User: The target is the LIM zinc-binding domain of Arabidopsis thaliana protein DA1-related 6.

Target sequence: SLCGGCNFAVEHGGSVNILGVLWHPGCFCCRACHKPIAIHDIENHVSNSRGKFHKSCYERYCYVCKEKKMKT

Starting minibinder: SISEAGAAQLMNQMTSMTVMAKRRAAANGLDADAVLRRMEAIADELEDAIDAHSYARIEAVIDKLPEEFRENMRLNLERIRRQQ

Modelled complex:
């Protein structure tokens, strides 16, 4: 009953199940744009040691390759 | 040493907290963009601490979070350490 993102308690009636884990609707989010990764984006999203990202957001925000310089 | 899975868990929690903090700021009539920028800076520091494999630096970053997030992040860090 803990949210896979924020680790606060999650109620079943207001949660989404993604990859066998419960999440608040707003806690399965892209680190780059801070918006939800929608169900249709899950297959292509990026998930690694830097967080979770929409595919297009990751391509513009290459944290590993560019070390934050994409933001400037 | 911090595993890739542990790093991902911490960064996922940090993103969720960033979104929550922005929403709370907007709901309270505060500058949501300023809160977002502050949380993004904390996320960058967390990433750097993780890359350095330094639990002490990670704990120091947690202390910079808004008070309501600190305990949950400490508990998640403790769980990750036990799994390592």
């Amino acid at each position: 009953s803990l949210c896979g993102g924020c680790n606060f308690a999650v109620e079943h009636g207001g949660s989404v199940n993604i990859l066998g884990v419960l999440w608040h609707p707003g806690c399965f989010c892209c680190r780059a744009c801070h918006k939800p990764i929608a169900i249709h984006d899950i297959e292509n999203h990026v998930s690694n040691s830097r967080g979770k990202f929409h595919k297009s957001c990751y391509e513009r925000y290459c944290y590993v390759c560019k070390e934050k310089k994409m933001k400037t | 040493s911090i595993s890739e899975a542990g790093a991902a868990q911490l960064m996922n929690q940090m993103t969720s907290m960033t979104v929550m903090a922005k929403r709370r700021a907007a709901a309270n009539g505060l500058d949501a963009d300023a809160v977002l920028r502050r949380m993004e800076a904390i996320a960058d520091e967390l990433e750097d601490a993780i890359d350095a494999h330094s639990y002490a630096r990670i704990e120091a970053v947690i202390d910079k979070l808004p008070e309501e997030f600190r305990e949950n992040m400490r508990l998640n860090l403790e769980r990750i350490r036990r799994q390592q």

Reply: All structures here are computed, so every effect on binding is a prediction, not a measurement.

User: What does Gln13→His/Ser16→Val/Thr18→His do in the binder's first helix?

Reply: Gln13 and Ser16 rest on target Gly5 and Cys6, hydrogen-bonding to the target backbone at Cys6 and Cys27 respectively; Thr18 grazes target His34. Predicted affinity is lower. The binder shifts, both bonds disappear, and Val16 touches only target Cys27. Branched valine may fit poorly, though this step doesn't isolate it.

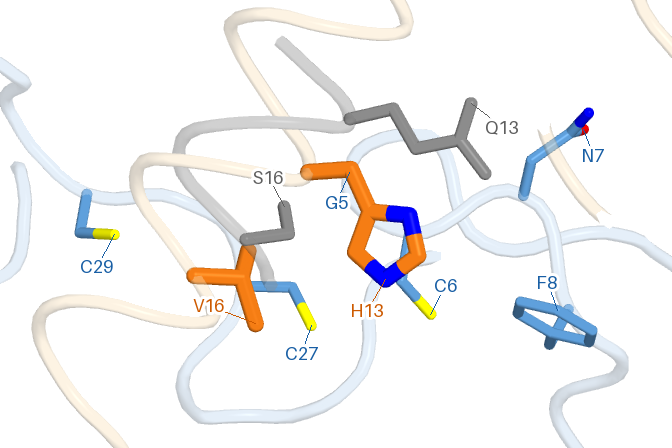
Gln13→His/Ser16→Val near target Gly5, Cys6 and Cys27, with old side chains gray, new ones orange and target residues blue. Throughout, dashed lines are the polar contacts of just the one model drawn; some don't hold up in repeat predictions, and the text doesn't count them.

User: And Met20→Trp/Glu40→Gln/Arg79→Asp?

Reply: Met20 lies against target Cys6 and Phe8, while Glu40 and Arg79 hydrogen-bond to target His34 and Asn7 respectively. This ranks far lower than the start, which remains the reference. Trp20 additionally reaches target His24 and Cys27, but both bonds go. Their loss or tryptophan's bulk could be responsible.

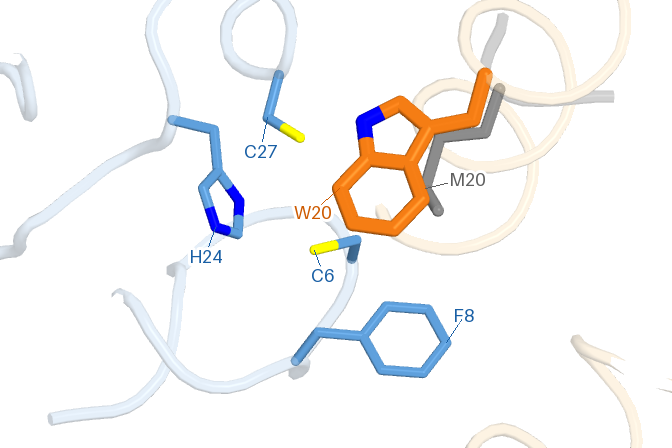
Met20→Trp beside target Cys6, Phe8, His24 and Cys27.

User: What about Gln13→Asn/Ser16→Ala/Val35→Thr?

Reply: The first two sit on the target's Gly5–Cys6 loop; Val35 has no lasting target contact. The ranking is about the same. Asn13 bonds to that loop's backbone and Ala16 keeps serine's packing, but binder Thr15, Val19 and Met20 lose contacts, perhaps offsetting any gain.

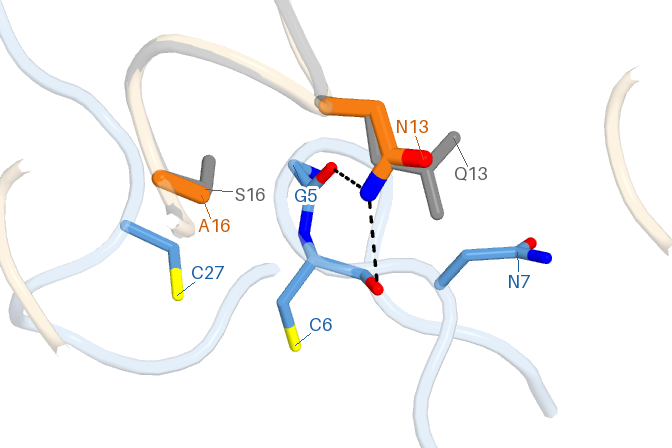
Gln13→Asn/Ser16→Ala with target Gly5, Cys6 and Cys27.

User: How does Asn76→Leu fare in the fourth helix?

Reply: Asn76 only brushes target Asn7. Predicted affinity hardly changes. Leucine meets target Phe8, but the binder shifts and its Gln13 loses the bond to target Cys6, possibly an even trade.

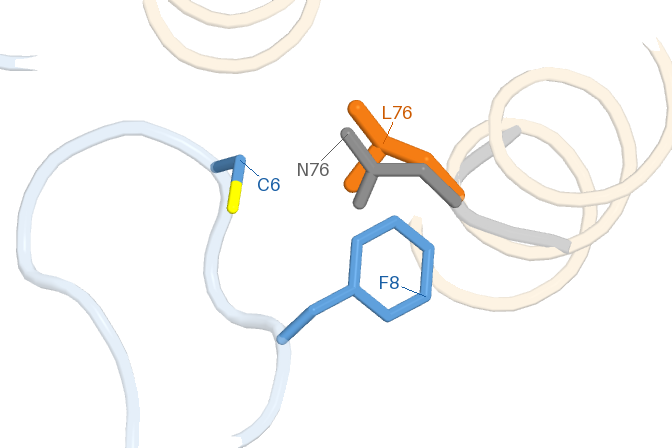
Asn76→Leu near target Cys6 and Phe8, with the old binder overlaid on the new pose.

User: And Ala8→His/Met11→His/Leu36→Tyr?

Reply: Ala8 skims target Asn48 and Ser49, Met11 leans on target Arg31 and Arg50, and Leu36 meets target His34. The design ranks about level with the reference. All three new residues form hydrogen bonds, to target Asn48, Ser49, Lys52, Arg31 and His34. These may merely repay the cost of removing water from polar groups.

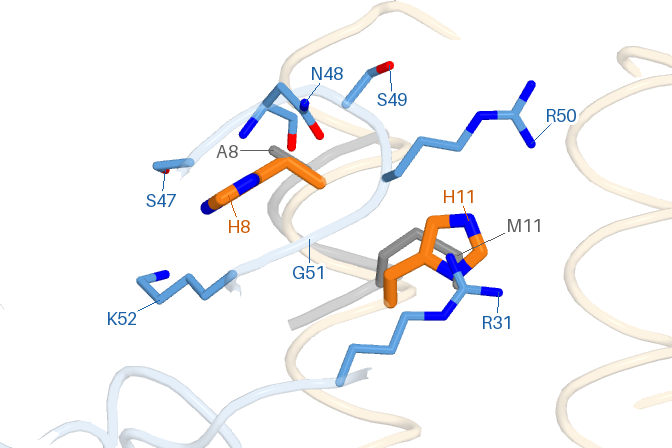
Ala8→His/Met11→His among target Arg31, Asn48, Ser49, Arg50 and Lys52.

User: What comes of Asn72→Ser/Asn76→Tyr/Arg79→Thr?

Reply: Asn72 touches target Phe8, while Asn76 grazes target Asn7 and Arg79 bonds to it. Predicted affinity is far lower. The binder cannot be placed reliably, so contacts offer no explanation.

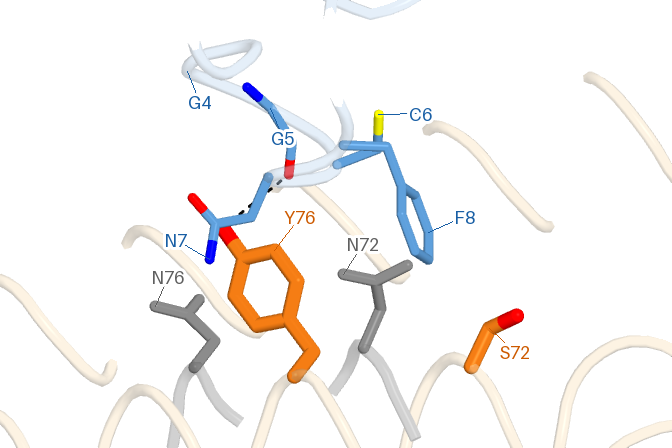
Asn72→Ser/Asn76→Tyr near target Asn7 and Phe8.

User: And Thr15→Tyr/Ser16→Phe/Thr18→Ile?

Reply: Thr15 sits against target Cys29 and Arg31, Ser16 against target Gly5, Cys6 and Cys27, and Thr18 near target His34. This step is expected to hurt greatly. No dependable arrangement emerges; two aromatic rings may be too large where the helix approaches so closely.

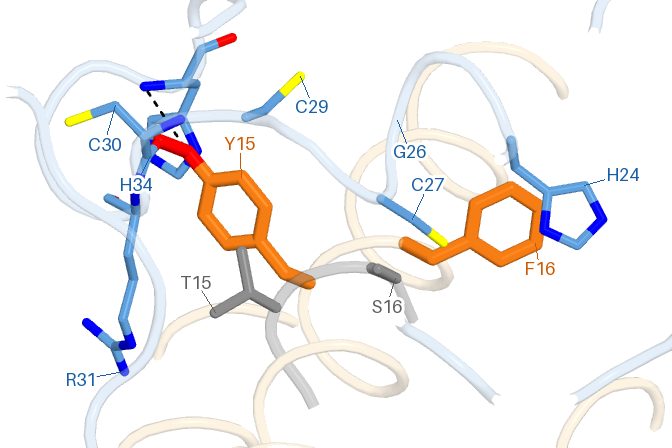
Thr15→Tyr/Ser16→Phe near target Cys27, Cys29 and Arg31.

User: What does Ser16→Ala do alone?

Reply: Besides packing, Ser16 bonds to the backbone of target Cys27. The replacement ranks slightly higher and becomes the reference. Alanine gives up the bond but still touches target Gly5, Cys6 and Cys27, and binder Asn72 gains a bond to the backbone of target Asn7. Small size seems to matter more here than a hydroxyl.

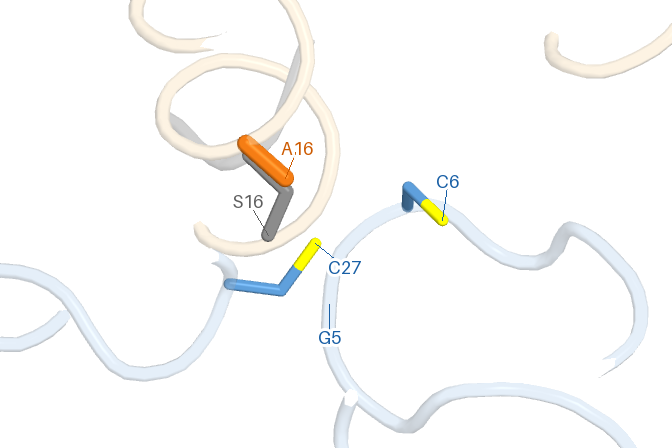
Ser16→Ala against target Gly5, Cys6 and Cys27.

User: How about Ala56→Glu?

Reply: Ala56, in the third helix, lies away from the target. Predicted affinity is essentially unchanged. Glutamate finds no partner either, which probably explains why.

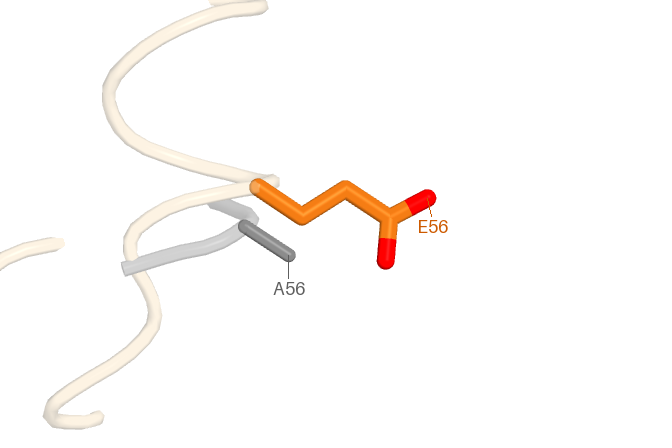
Ala56→Glu, with no target residue close enough to draw.

User: And Gln13→Tyr/Thr18→Leu/Glu40→His?

Reply: Gln13 bonds to the target's Gly5–Cys6 backbone; Glu40 touches target His34, which Thr18 scarcely reaches. The design ranks far lower. Its placement is too uncertain to read contacts, though tyrosine might crowd the loop.

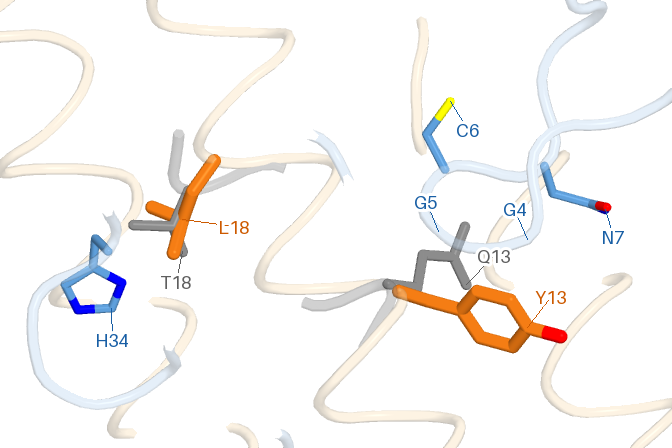
Gln13→Tyr/Thr18→Leu near target Gly5, Cys6 and His34.

User: What happens with Gln13→Asn/Ala60→Arg/Leu75→Lys?

Reply: Only Gln13 steadily engages the target, at Gly5 and Cys6. The ranking barely moves, so the reference stays. Asn13 adds a bond to the backbone of target Gly5 but loses packing on Cys6, perhaps a balanced exchange. Arg60 and Lys75 remain unengaged.

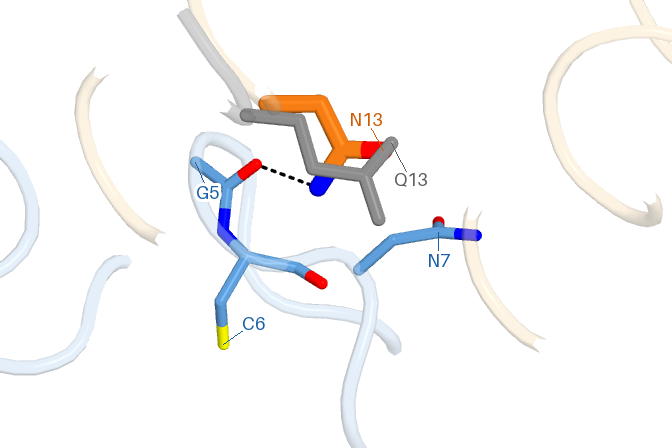
Gln13→Asn beside target Gly5, Cys6 and Asn7.

User: And Met14→Ile/Met17→His/Ala32→Pro?

Reply: None of the old residues holds a target contact. Predicted affinity is higher, and all three replacements join Ala16 in the reference. His17 now lies against target Cys6 and hydrogen-bonds to its backbone, although binder Arg79 loses its bond to target Asn7. Histidine's polar ring is a plausible cause, but Ile14 and Pro32, both outside the interface, could act through the fold.

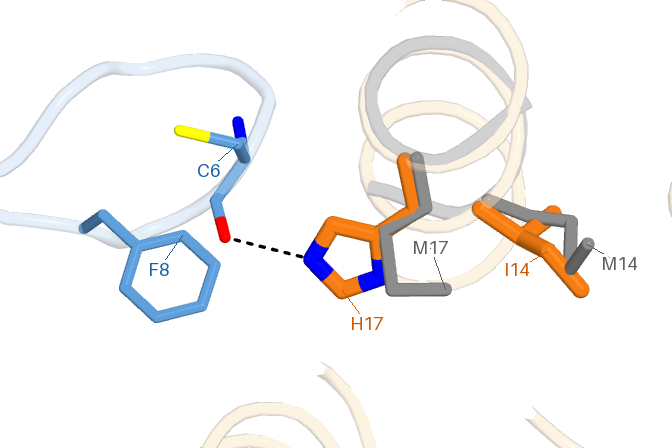
Met14→Ile/Met17→His with target Cys6 and Phe8.

User: What about Gln13→Asn/Leu30→Glu/Glu67→Gly?

Reply: In this reference Gln13 merely rests on target Cys6; Leu30 and Glu67 have no steady target partners. The step ranks higher, and all three carry forward. Asn13 bonds to the backbone of target Gly5 and Cys6, and binder Asn72 also bonds to that Cys6 backbone. The shorter amide may help now that glutamine makes no bond, but it appears in two neutral steps too, so its companions may contribute.

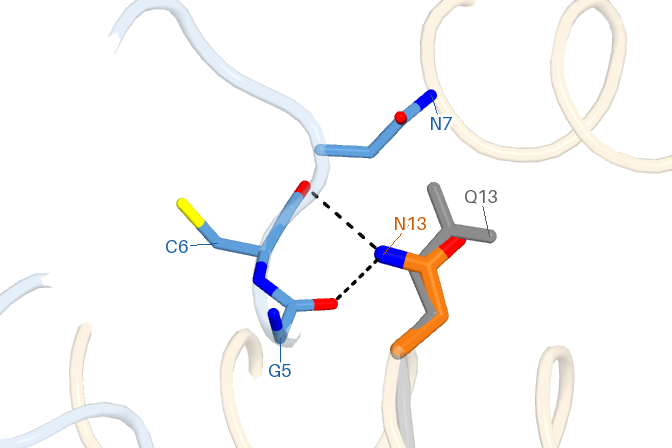
Gln13→Asn alongside target Gly5, Cys6 and Asn7.

User: How does His17→Tyr/Lys22→Arg/Val35→Thr compare?

Reply: His17 bonds to target Cys6, while the other two stay off the interface. Predicted affinity is lower. Tyr17 keeps histidine's contacts, but binder Asn13 loses its bond to target Cys6, so the larger ring may disturb its neighbor.

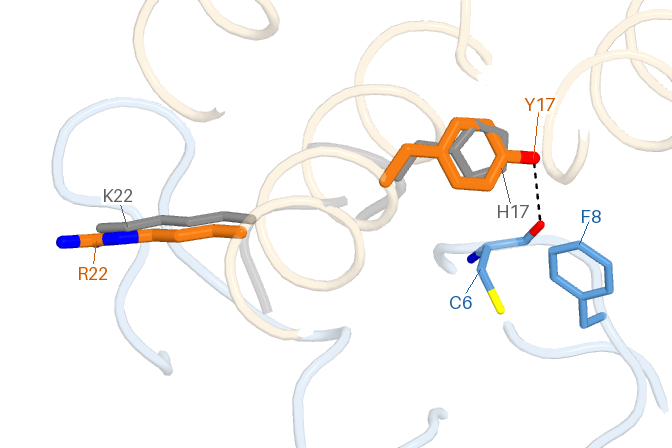
His17→Tyr/Lys22→Arg with target Cys6 and Phe8.

User: And His17→Met/Pro32→Ala/Asp48→Glu?

Reply: Of these, only His17 consistently touches the target, at Cys6. This is expected to hurt. Methionine barely reaches that residue and makes no hydrogen bond, and binder Asn13 and Asn72 each lose a bond to the target backbone. That supports a role for His17, without separating it from the other replacements.

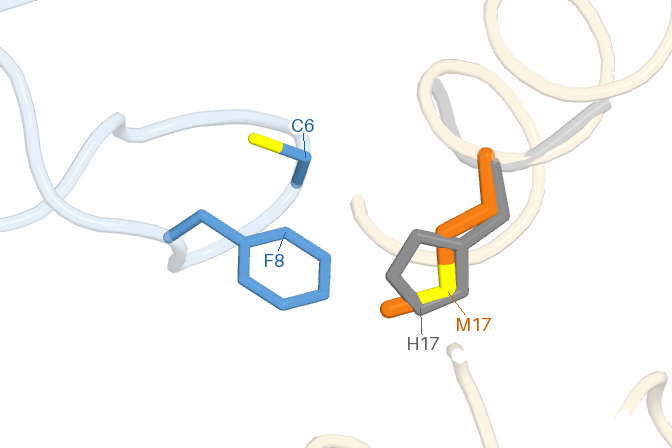
His17→Met near target Cys6 and Phe8.

User: What does Asn13→Gln/Thr15→Trp/Asn72→Met do?

Reply: The two asparagines bond along the target backbone from Gly5 to Asn7, and Thr15 touches target Arg31. The result ranks far lower. Gln13 and Met72 touch the loop without those bonds, while Trp15 spans target Arg31 and His34. Lost bonds and added bulk are both plausible causes.

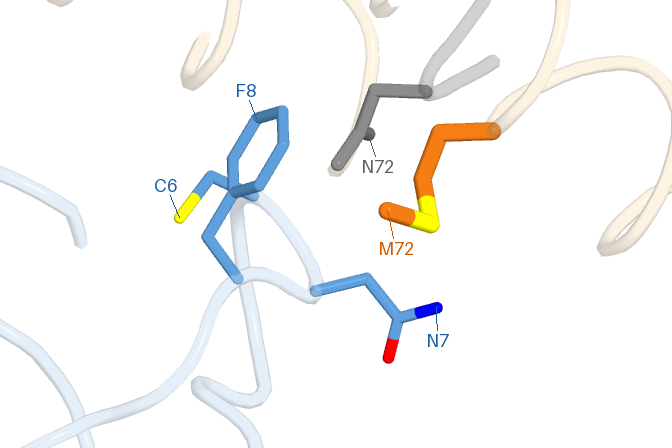
Asn72→Met beside target Cys6, Asn7 and Phe8.

User: And Phe69→Tyr?

Reply: Phe69 lies against target Phe8. Predicted affinity stays about level, and the reference is kept. Tyrosine preserves the contact, suggesting that its hydroxyl adds little.

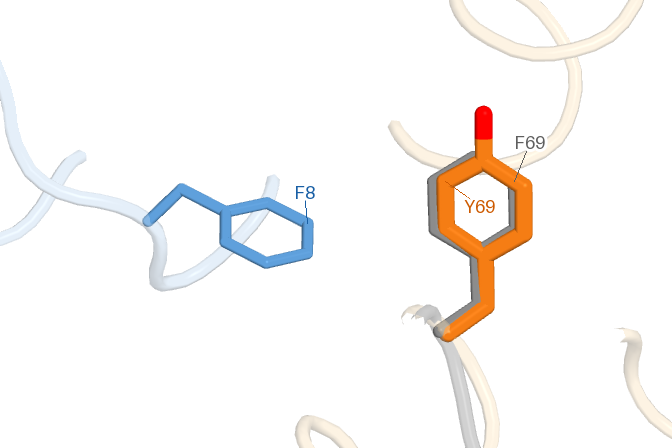
Phe69→Tyr next to target Phe8.

User: How about Thr15→Tyr/Asp44→Glu/Asp51→Tyr?

Reply: Thr15 touches target Arg31, while Asp44 and Asp51 form salt bridges with target Arg31 and Arg50 respectively. Predicted affinity is far lower. The tyrosines hydrogen-bond to those arginines and Glu44 meets target Lys66, but both bridges vanish. New bridges to target Lys66 apparently cannot compensate, and a large residue at binder position 15 may again interfere.

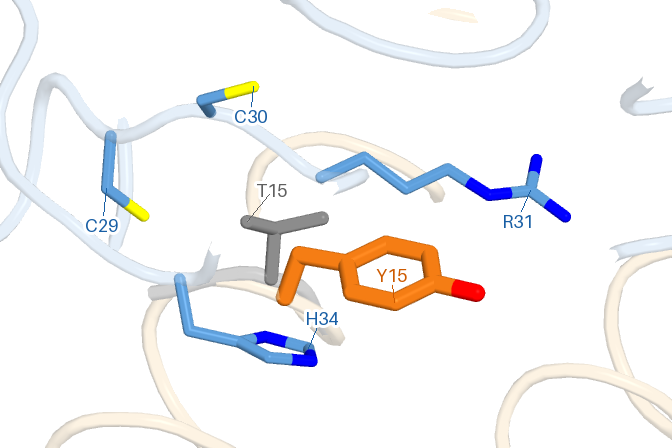
Thr15→Tyr among target Cys29, Cys30, Arg31 and His34.

User: And Ala7→Thr/Ala16→Val/Glu47→Asp?

Reply: Ala7 touches target Ser49, and Ala16 target Gly5, Cys6 and Cys27; Glu47 bridges target Arg31 and Arg50 and bonds to target Tyr61. This ranks lower. Thr7 adds contact with target Arg50, while the shorter Asp47 keeps both bridges but misses target Tyr61. Val16 retains alanine's contacts, yet binder His17 stops packing against target Cys6, hinting at crowding.

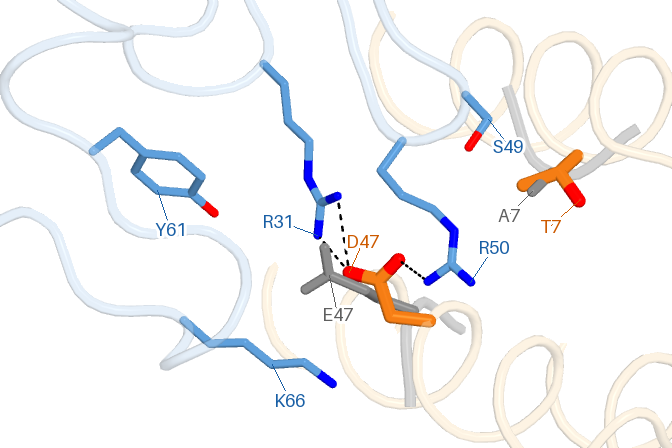
Ala7→Thr/Glu47→Asp near target Arg31, Ser49, Arg50 and Tyr61.

User: Which design is best overall, and what does this target want?

Reply: The best carries Gln13→Asn/Met14→Ile/Ser16→Ala/Met17→His/Leu30→Glu/Ala32→Pro/Glu67→Gly. It ranks far higher than the start, and its interface is modeled with confidence.

Final sequence: SISEAGAAQLMNNITAHTVMAKRRAAANGEDPDAVLRRMEAIADELEDAIDAHSYARIEAVIDKLPGEFRENMRLNLERIRRQQ

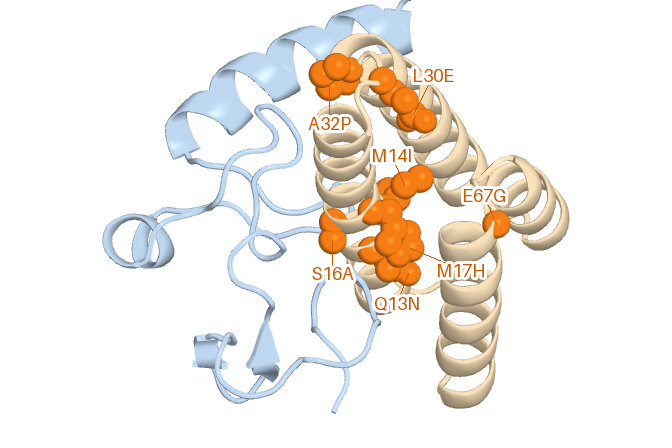
The whole final complex, with the target pale blue, the binder pale orange and side chains differing from the start as orange spheres.

The predictions favor a binder that hydrogen-bonds to the backbone of the target's Gly5–Asn7 loop through compact polar side chains, here Asn13, His17 and Asn72. Binder position 16 is best kept small, with alanine the only replacement expected to help, slightly, in a step of its own. Binder Met20 and Phe69 provide nonpolar cover for target Phe8, and tyrosine serves about equally at 69.

Elsewhere, they favor keeping the binder's acidic Asp44, Glu47 and Asp51 facing target Arg31 and Arg50, with binder Met11 packed alongside, and binder Val19, Leu36 and Glu40 around target His34.

They disfavor designs with aromatic residues at binder positions 13 or 15, valine or phenylalanine at 16, or lost backbone bonds and arginine salt bridges. Those warnings come from combined replacements, so each position's share remains uncertain.